# Mutating a nanobody against small ubiquitin-related modifier

The starting design is a 125-residue nanobody that lies along a strand and a neighbouring helix of its target, small ubiquitin-related modifier from Pentapetalae. All structures and binding outcomes here are computed, with no affinity measurements behind them. Numbering is sequential along each chain.

Target: MSGLTNQEEDKKPADQSAHINLKVKGQDGNEVFFRIKRSTQLKKLMNAYCDRQSVELNSIAFLFDGRRLRGEQTPDEVSLSFSLSICVK

Starting design: QVQLQESGGGLVQAGGSLRLSCAASGHTISFYNTGWFRQAPGKEREFVGAIDSDGDISSYADSVKDRFTISRDNAKNTVYLEMNNLKPEDTAVYYCAATDPYYGFPRDQGAYAYWGQGTQVTVSS

In silico complex, binder last:
């Protein structure tokens, strides 16, 4: 069991906050900063971003680590950490 | 219809912390998204940050990210602005404002229907 304990010591510290900080970066280089509960559906983030940038939700795609995010996912489900890149259609 | 009153302002030295309160009356604050704005002498009122009605998401101006946090306590009918690592350029009158959730929480002050009277924050060097 000592090897398993060593691997568990290599795990990142558990997030002690119910919220995480996110940065959404547009293709124009503009950045918008959010704080969101890890259990909140990402559609709230997507809508909030669109409100701030005055863009239509259906005209852009939200990408994390090269993967397209869906509104019904949560930060916990996709293991979001510190950065969210978007790509405008 | 909802009435807002800020409190908690004062004089603080640079590097210090303050927590502002935005107490609501007449209606529950939980029906509204809430924004914080500030106005320094001789400048236009600027967006500081906002939080949605459930407290699930907040957003911040670049100048205050990582230093300011917005939270809410619906049982106390109050929204808070916690300010850390304060700088002299944070000196301003701080206002809370509320808007219908259908409008999101835009940066534009014209989208907010209800406003408090403001509380002064002064950060000395």
């Amino acid at each position: 069991m000592s090897g398993l304990t060593n691997q568990e010591e290599d795990k990142k510290p558990a997030d002690q906050s119910a919220h995480i900080n996110l940065k959404v970066k547009g293709q124009d280089g503009n950045e918008v900063f959010f704080r969101i509960k890890r259990s909140t559906q990402l559609k709230k983030l997507m809508n909030a971003y669109c409100d701030r940038q005055s863009v239509e939700l259906n005209s852009i795609a939200f990408l994390f680590d090269g993967r397209r995010l869906r509104g019904e996912q949560t930060p916990d489900e996709v293991s979001l950490s510190f950065s969210l890149s978007i790509c405008v259609k | 219809q909802v009435q807002l009153q800020e409190s908690g302002g004062g004089l603080v030295q640079a590097g210090g912390s303050l927590r502002l309160s935005c107490a609501a009356s007449g209606h529950t604050i939980s029906f509204y998204n809430t924004g914080w704005f500030r106005q320094a002498p001789g400048k236009e009122r600027e967006f500081v940050g906002a939080i949605d009605s459930d407290g699930d998401i907040s957003s911040y101006a670049d100048s205050v990210k990582d230093r300011f946090t917005i939270s809410r306590d619906n049982a106390k009918n109050t929204v808070y602005l916690e300010m850390n690592n304060l700088k002299p350029e944070d000196t301003a009158v701080y206002y809370c404002a509320a808007t219908d959730p259908y409008y999101g929480f835009p940066r534009d002050q014209g989208a907010y229907a209800y406003w408090g009277q403001g509380t002064q924050v002064t950060v000395s060097s």

Binder D56, S58 and Y60, running from CDR2 into the framework, pair backbone to backbone with target K37, R35 and F33. Binder I57 sits between strand and helix against target F34, I36 and L45, while binder D52, D54 and D56 form salt bridges with target K44. In CDR3, F105 rests on target A48 and R107 lies against target R52.

Each round mutates the parent sequence, meaning the best design so far.

## Round 1: Y103L/F105L

Y103L/F105L appears to impair predicted binding severely. In the parent, Y103 grazes target D51 and F105 covers target A48. The variant has no reliable pose, so neither leucine can be singled out.

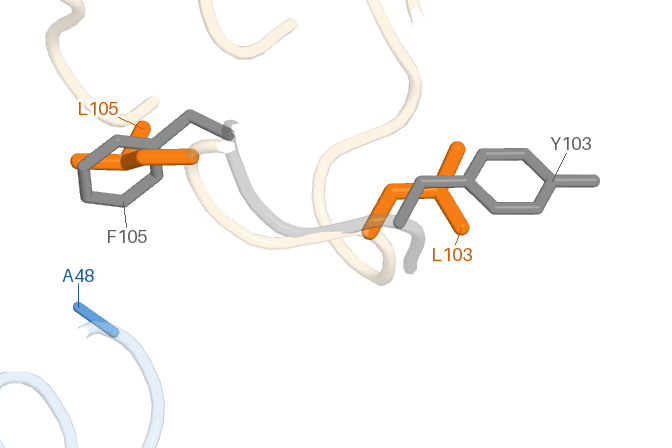
Y103L/F105L overlaid on the parent pose near target A48, with old side chains gray, new ones orange and target residues blue. In every panel, a dashed line is a polar contact in that particular model; the text follows the consensus of the predictions, so the two can differ.

## Round 2: S58W

What S58W does to predicted binding is weaken it greatly. S58 pairs with the backbone of target R35, and the variant cannot be placed with confidence. The bulky indole may obstruct that pairing.

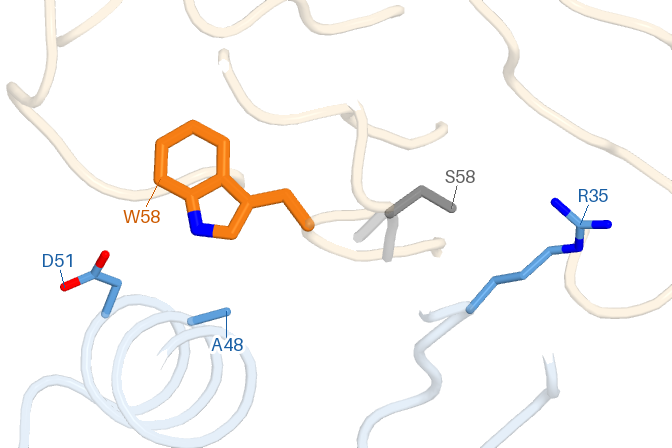
S58W overlaid on the parent pose, with target R35, A48 and D51.

## Round 3: I57L/T99V/R107D

The computed affinity of the I57L/T99V/R107D variant comes out ahead of the parent's. L57 keeps the hydrophobic contacts of isoleucine and also reaches target K44. D107 replaces a like-charge encounter with target R52 by a salt bridge, while position 99 stays off the interface. Binder D56 trades its salt bridge to target K37 for packing. Charge matching and a closer fit are both plausible causes, though neither is isolated. All three mutations carry forward.

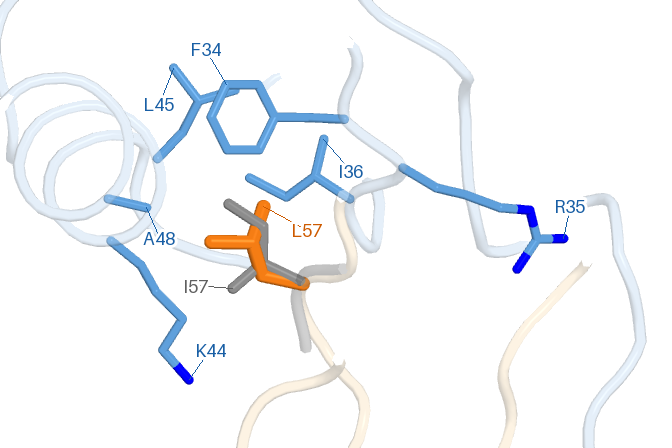
I57L among target F34, I36, K44 and L45.

## Round 4: L57E

L57E is expected to weaken the complex sharply. L57 lies against target F34, I36, K44 and L45, whereas glutamate yields no dependable pose. Burying a carboxylate in this largely hydrophobic groove probably costs more than the nearby lysine repays.

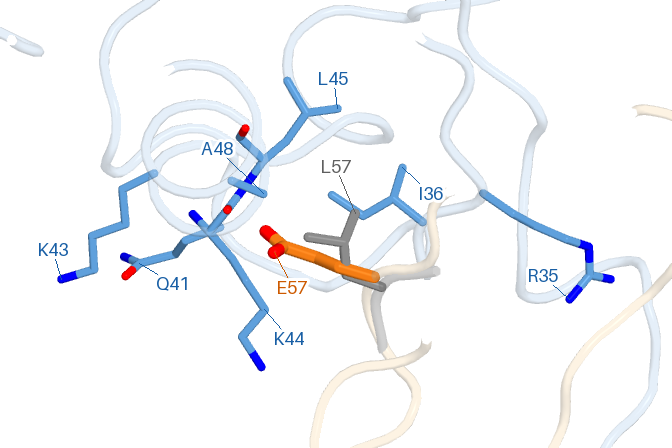
L57E overlaid on the parent pose near target I36, K44 and L45.

## Round 5: D56K/S58M/F105I

D56K/S58M/F105I appears to impair modelled binding. The backbone pairing survives and M58 adds packing against target H19 and R35, but I105 only skims the surface. Target K44 loses its salt bridges to binder positions 54 and 56, and target T40 its hydrogen bond to 56. Disruption of the acidic cluster is a likely contributor.

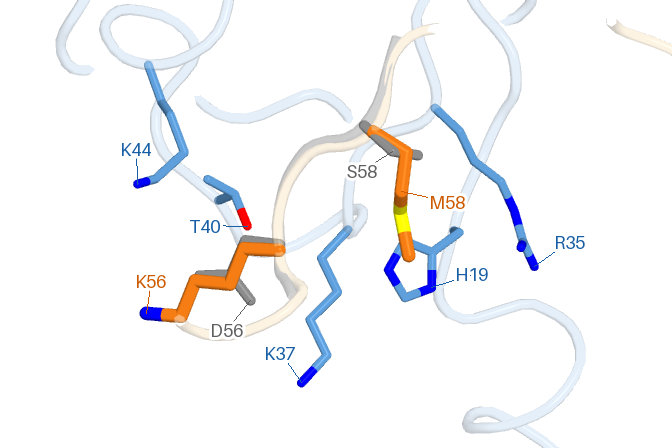
D56K/S58M with target H19, R35, K37, T40 and K44.

## Round 6: Y102S/Y103L

Y102S/Y103L strengthens predicted binding. Neither tyrosine holds a steady contact in the parent, and their replacements only brush target D51. Binder F105 now meets target F34, so the smaller side chains may help indirectly by letting CDR3 settle. Both mutations join the parent sequence.

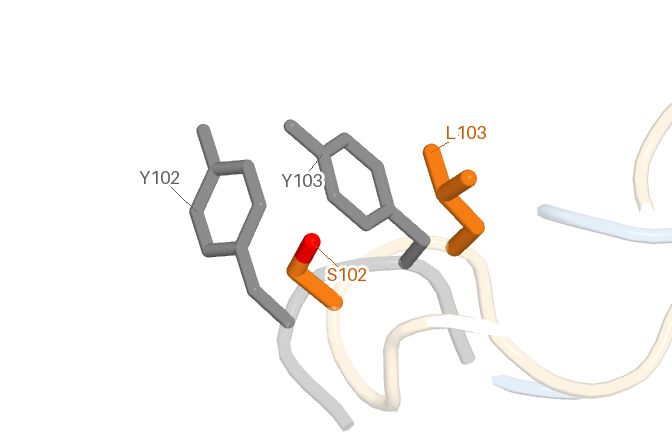
Y102S/Y103L, with no target residue close enough to draw.

## Round 7: L57N/S58T/S59N

The predicted affinity of L57N/S58T/S59N comes out far behind the parent's, and no trustworthy pose emerges. The parent's L57 fills the groove, S58 pairs with the target strand, and S59 hydrogen-bonds to the target F33 backbone and to R52. A polar residue at 57 may be enough to explain the loss, but the mutations are not separated.

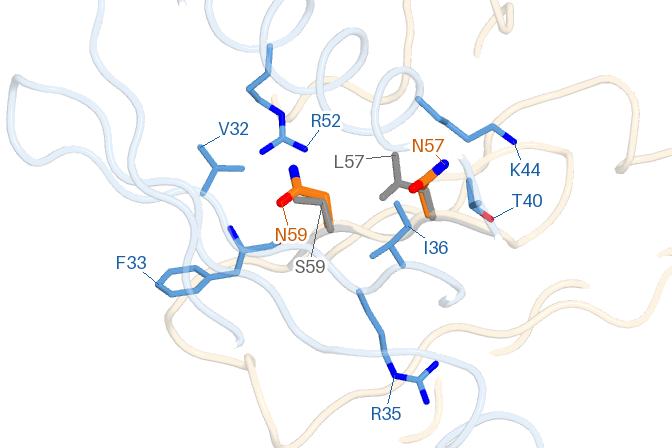
L57N and S59N overlaid on the parent pose near target F33, I36 and R52.

## Round 8: G104D/F105W

G104D/F105W is expected to weaken the complex substantially. G104 barely reaches target D51, while D104 presses against it, putting like charges together. W105 rests on target A48, giving up the phenylalanine's contact with target F34 and its backbone hydrogen bond to target R52. Binder D107 regains a salt bridge to R52, absent in the current parent, but this evidently does not compensate.

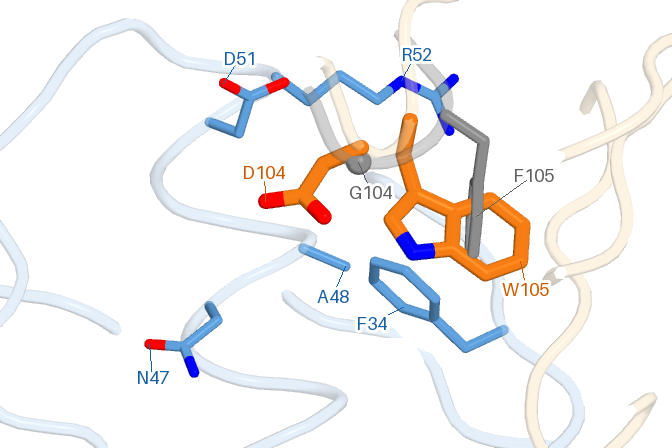
G104D/F105W with target F34, A48, D51 and R52.

## Round 9: S58N/G104L

S58N/G104L appears to impair computed binding severely. N58 preserves the backbone pairing with target R35, and L104 adds contacts with target N47 and A48. However, binder F105 loses its hydrogen bond to target R52, and binder D56 no longer packs against target K37. A side chain at 104 may distort a loop that relies on glycine's flexibility.

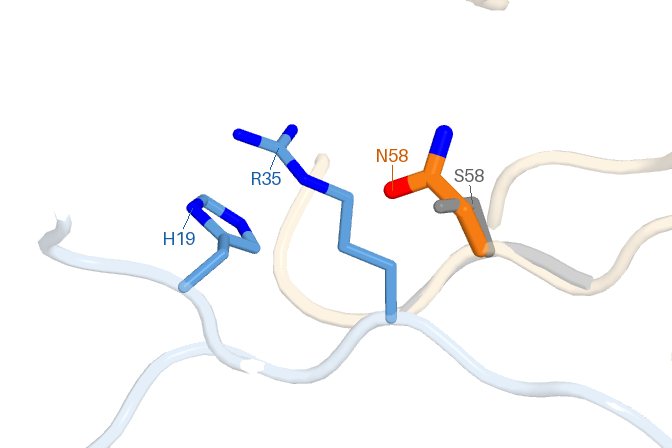
S58N beside target H19 and R35.

## Round 10: S59H/F105W

What S59H/F105W does to modelled binding is weaken it greatly. H59 still touches target F34 and hydrogen-bonds to target R52, but lacks the serine's bond to the target F33 backbone. W105 again sits on target A48 without the bond to R52. Its recurrence casts suspicion on tryptophan, although it is never tested alone.

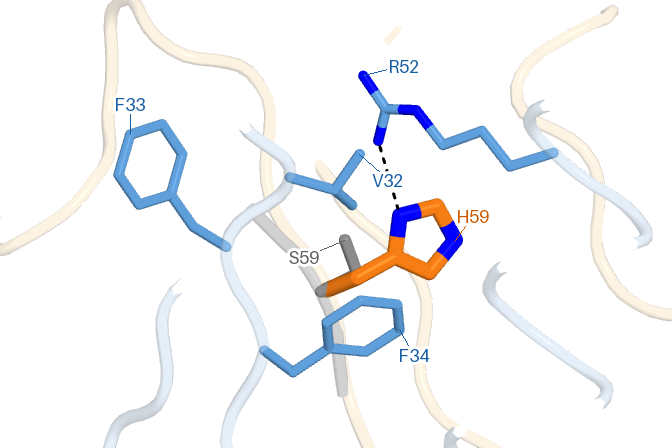
S59H with target V32, F33, F34 and R52.

## Round 11: D52E/S59M

The predicted affinity of D52E/S59M comes out about even with the parent's. Binder E52 keeps the salt bridge to target K44 and adds packing. M59 exchanges the serine's hydrogen bonds for packing across target V32, F34 and R52, which suggests those bonds are replaceable. The parent is retained.

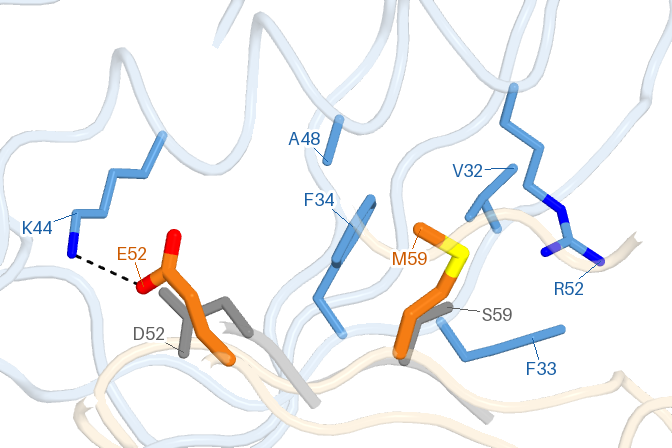
D52E/S59M with target V32, F34, K44 and R52.

## Round 12: L57Q/L103F

L57Q/L103F is expected to weaken the complex drastically, leaving no reliable pose. L103 only grazes target D51, whereas L57 occupies the groove. The glutamine is therefore the likelier cause, in line with the other polar replacements at 57.

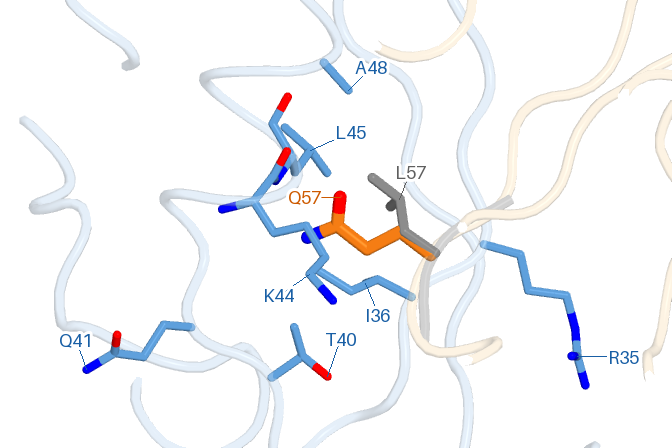
L57Q overlaid on the parent pose near target I36, K44 and L45.

## Round 13: Q109E

Q109E appears to have essentially no effect on predicted binding. Neither side chain at this CDR3 position makes lasting contact with the target, so the added charge has no evident partner. The mutation is not kept.

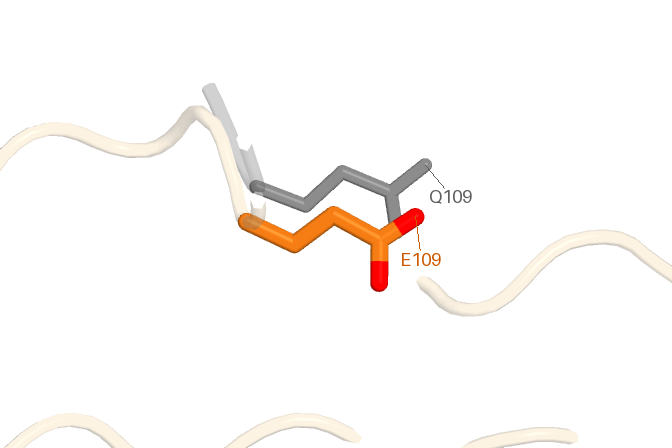
Q109E, with no target residue near enough to show.

## Round 14: F105Y

F105Y weakens computed binding. Tyrosine lies on target A48 and loses the contact with target F34 and the backbone bond to target R52. Binder S59 also loses its bond to the target F33 backbone. The added hydroxyl may fit poorly beside F34.

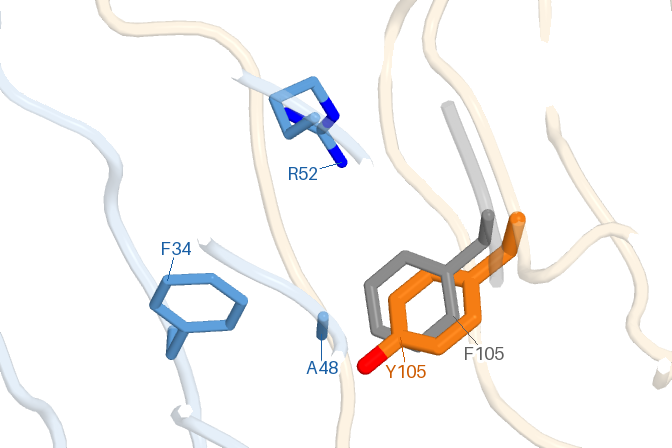
F105Y with target F34, A48 and R52.

## Round 15: D52Y/D56G

The modelled affinity of D52Y/D56G comes out far behind the parent's, with no credible pose. Both aspartates form salt bridges with target K44 in the parent, and D56 also pairs with the target K37 backbone. Removing these charges, and loosening the chain with glycine, plausibly undoes this anchor.

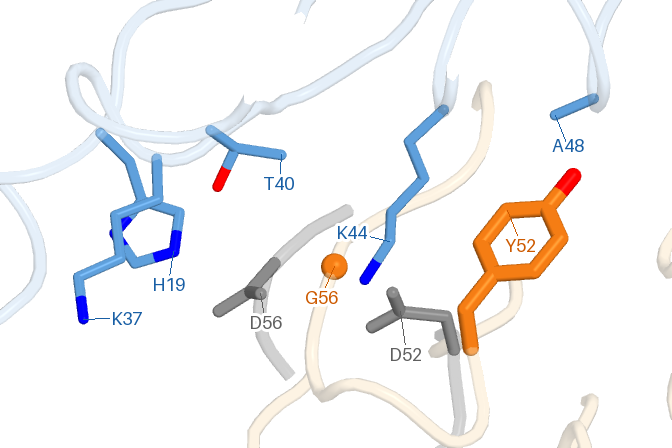
D52Y/D56G overlaid on the parent pose near target K37, T40 and K44.

## Round 16: G55D/S58T

G55D/S58T is expected to weaken the complex severely, and its placement is uncertain. In the parent, G55 and S58 use their backbones to bond with target H19 and R35. The CDR2 turn may need glycine, but threonine's share of the loss is unresolved.

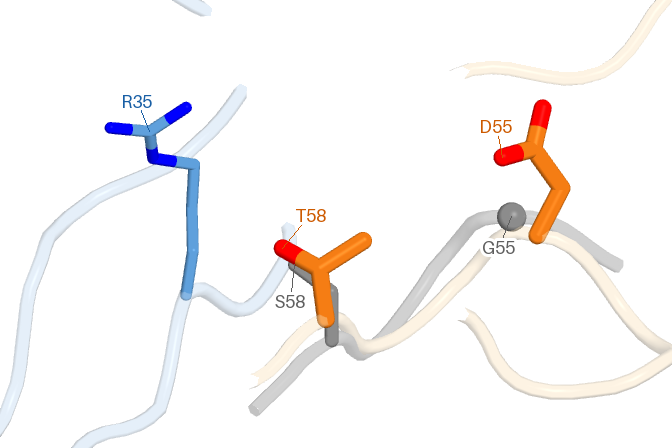
G55D/S58T with target R35.

## Round 17: F105E

F105E appears to impair predicted binding greatly. The pose shifts, and glutamate ends up against target D51 instead of F34. Binder S59 loses its hydrogen bonds to target F33 and R52, although binder Y60 and D107 gain bonds to R52. Lost hydrophobic contact and repulsion from D51 are probable causes.

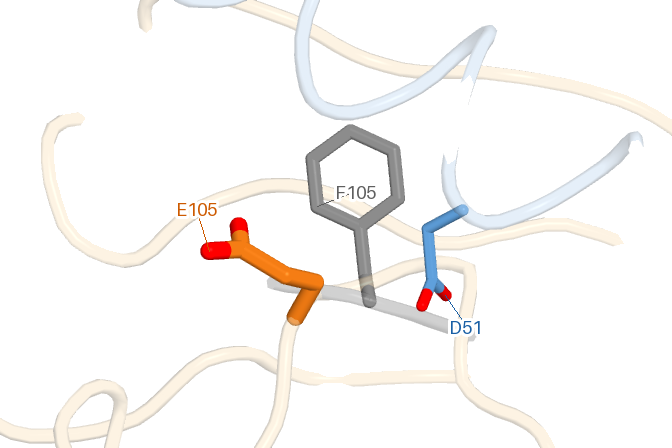
F105E near target D51, with the parent overlaid on the new pose.

## Round 18: F105L

What F105L does to predicted binding is strengthen it, and the mutation is kept. Leucine preserves the backbone hydrogen bond to target R52 but no longer packs against target F34, so the contacts do not explain the gain. Y103L and F105L, unfavorable together in round 1, are now both present, which suggests their effect depends on the surrounding sequence.

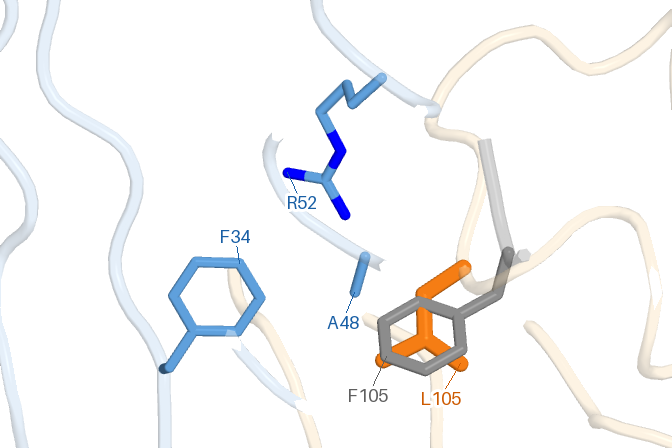
F105L with target F34, A48 and R52.

## The final design

The best design carries I57L/T99V/Y102S/Y103L/F105L/R107D. Its interface is modelled with confidence, and it is predicted to bind far better than the starting design.

Final design: QVQLQESGGGLVQAGGSLRLSCAASGHTISFYNTGWFRQAPGKEREFVGAIDSDGDLSSYADSVKDRFTISRDNAKNTVYLEMNNLKPEDTAVYYCAAVDPSLGLPDDQGAYAYWGQGTQVTVSS

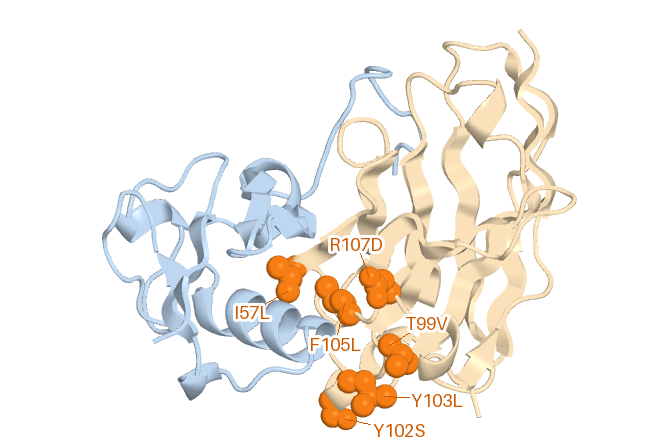
The final complex, with the target pale blue, the binder pale orange and the mutated side chains as orange spheres.

## What the target wants from a binder

The predictions favor a binder whose positions 56, 58 and 60 pair with the target's F33–K37 strand. Position 57 needs an aliphatic side chain such as leucine for the groove formed by target F34, I36 and L45, and acids at binder positions 52, 54 and 56 suit target K44. Serine is the safest choice at 58, while 59 can take serine or, alongside D52E, methionine.

In CDR3, the predictions favor leucine at 105, with its backbone bonded to target R52. Aspartate at 107 accompanies a predicted gain, although its salt bridge to R52 comes and goes and only packing remains in the final model. Serine and leucine together are preferred to the tyrosines at 102 and 103.

The changes to avoid are polar residues at 57, tryptophan at 58, loss of the acids around target K44, and tyrosine, glutamate or probably tryptophan at 105. The glycines at 55 and 104 are also best kept, though their replacements are tested only in combination.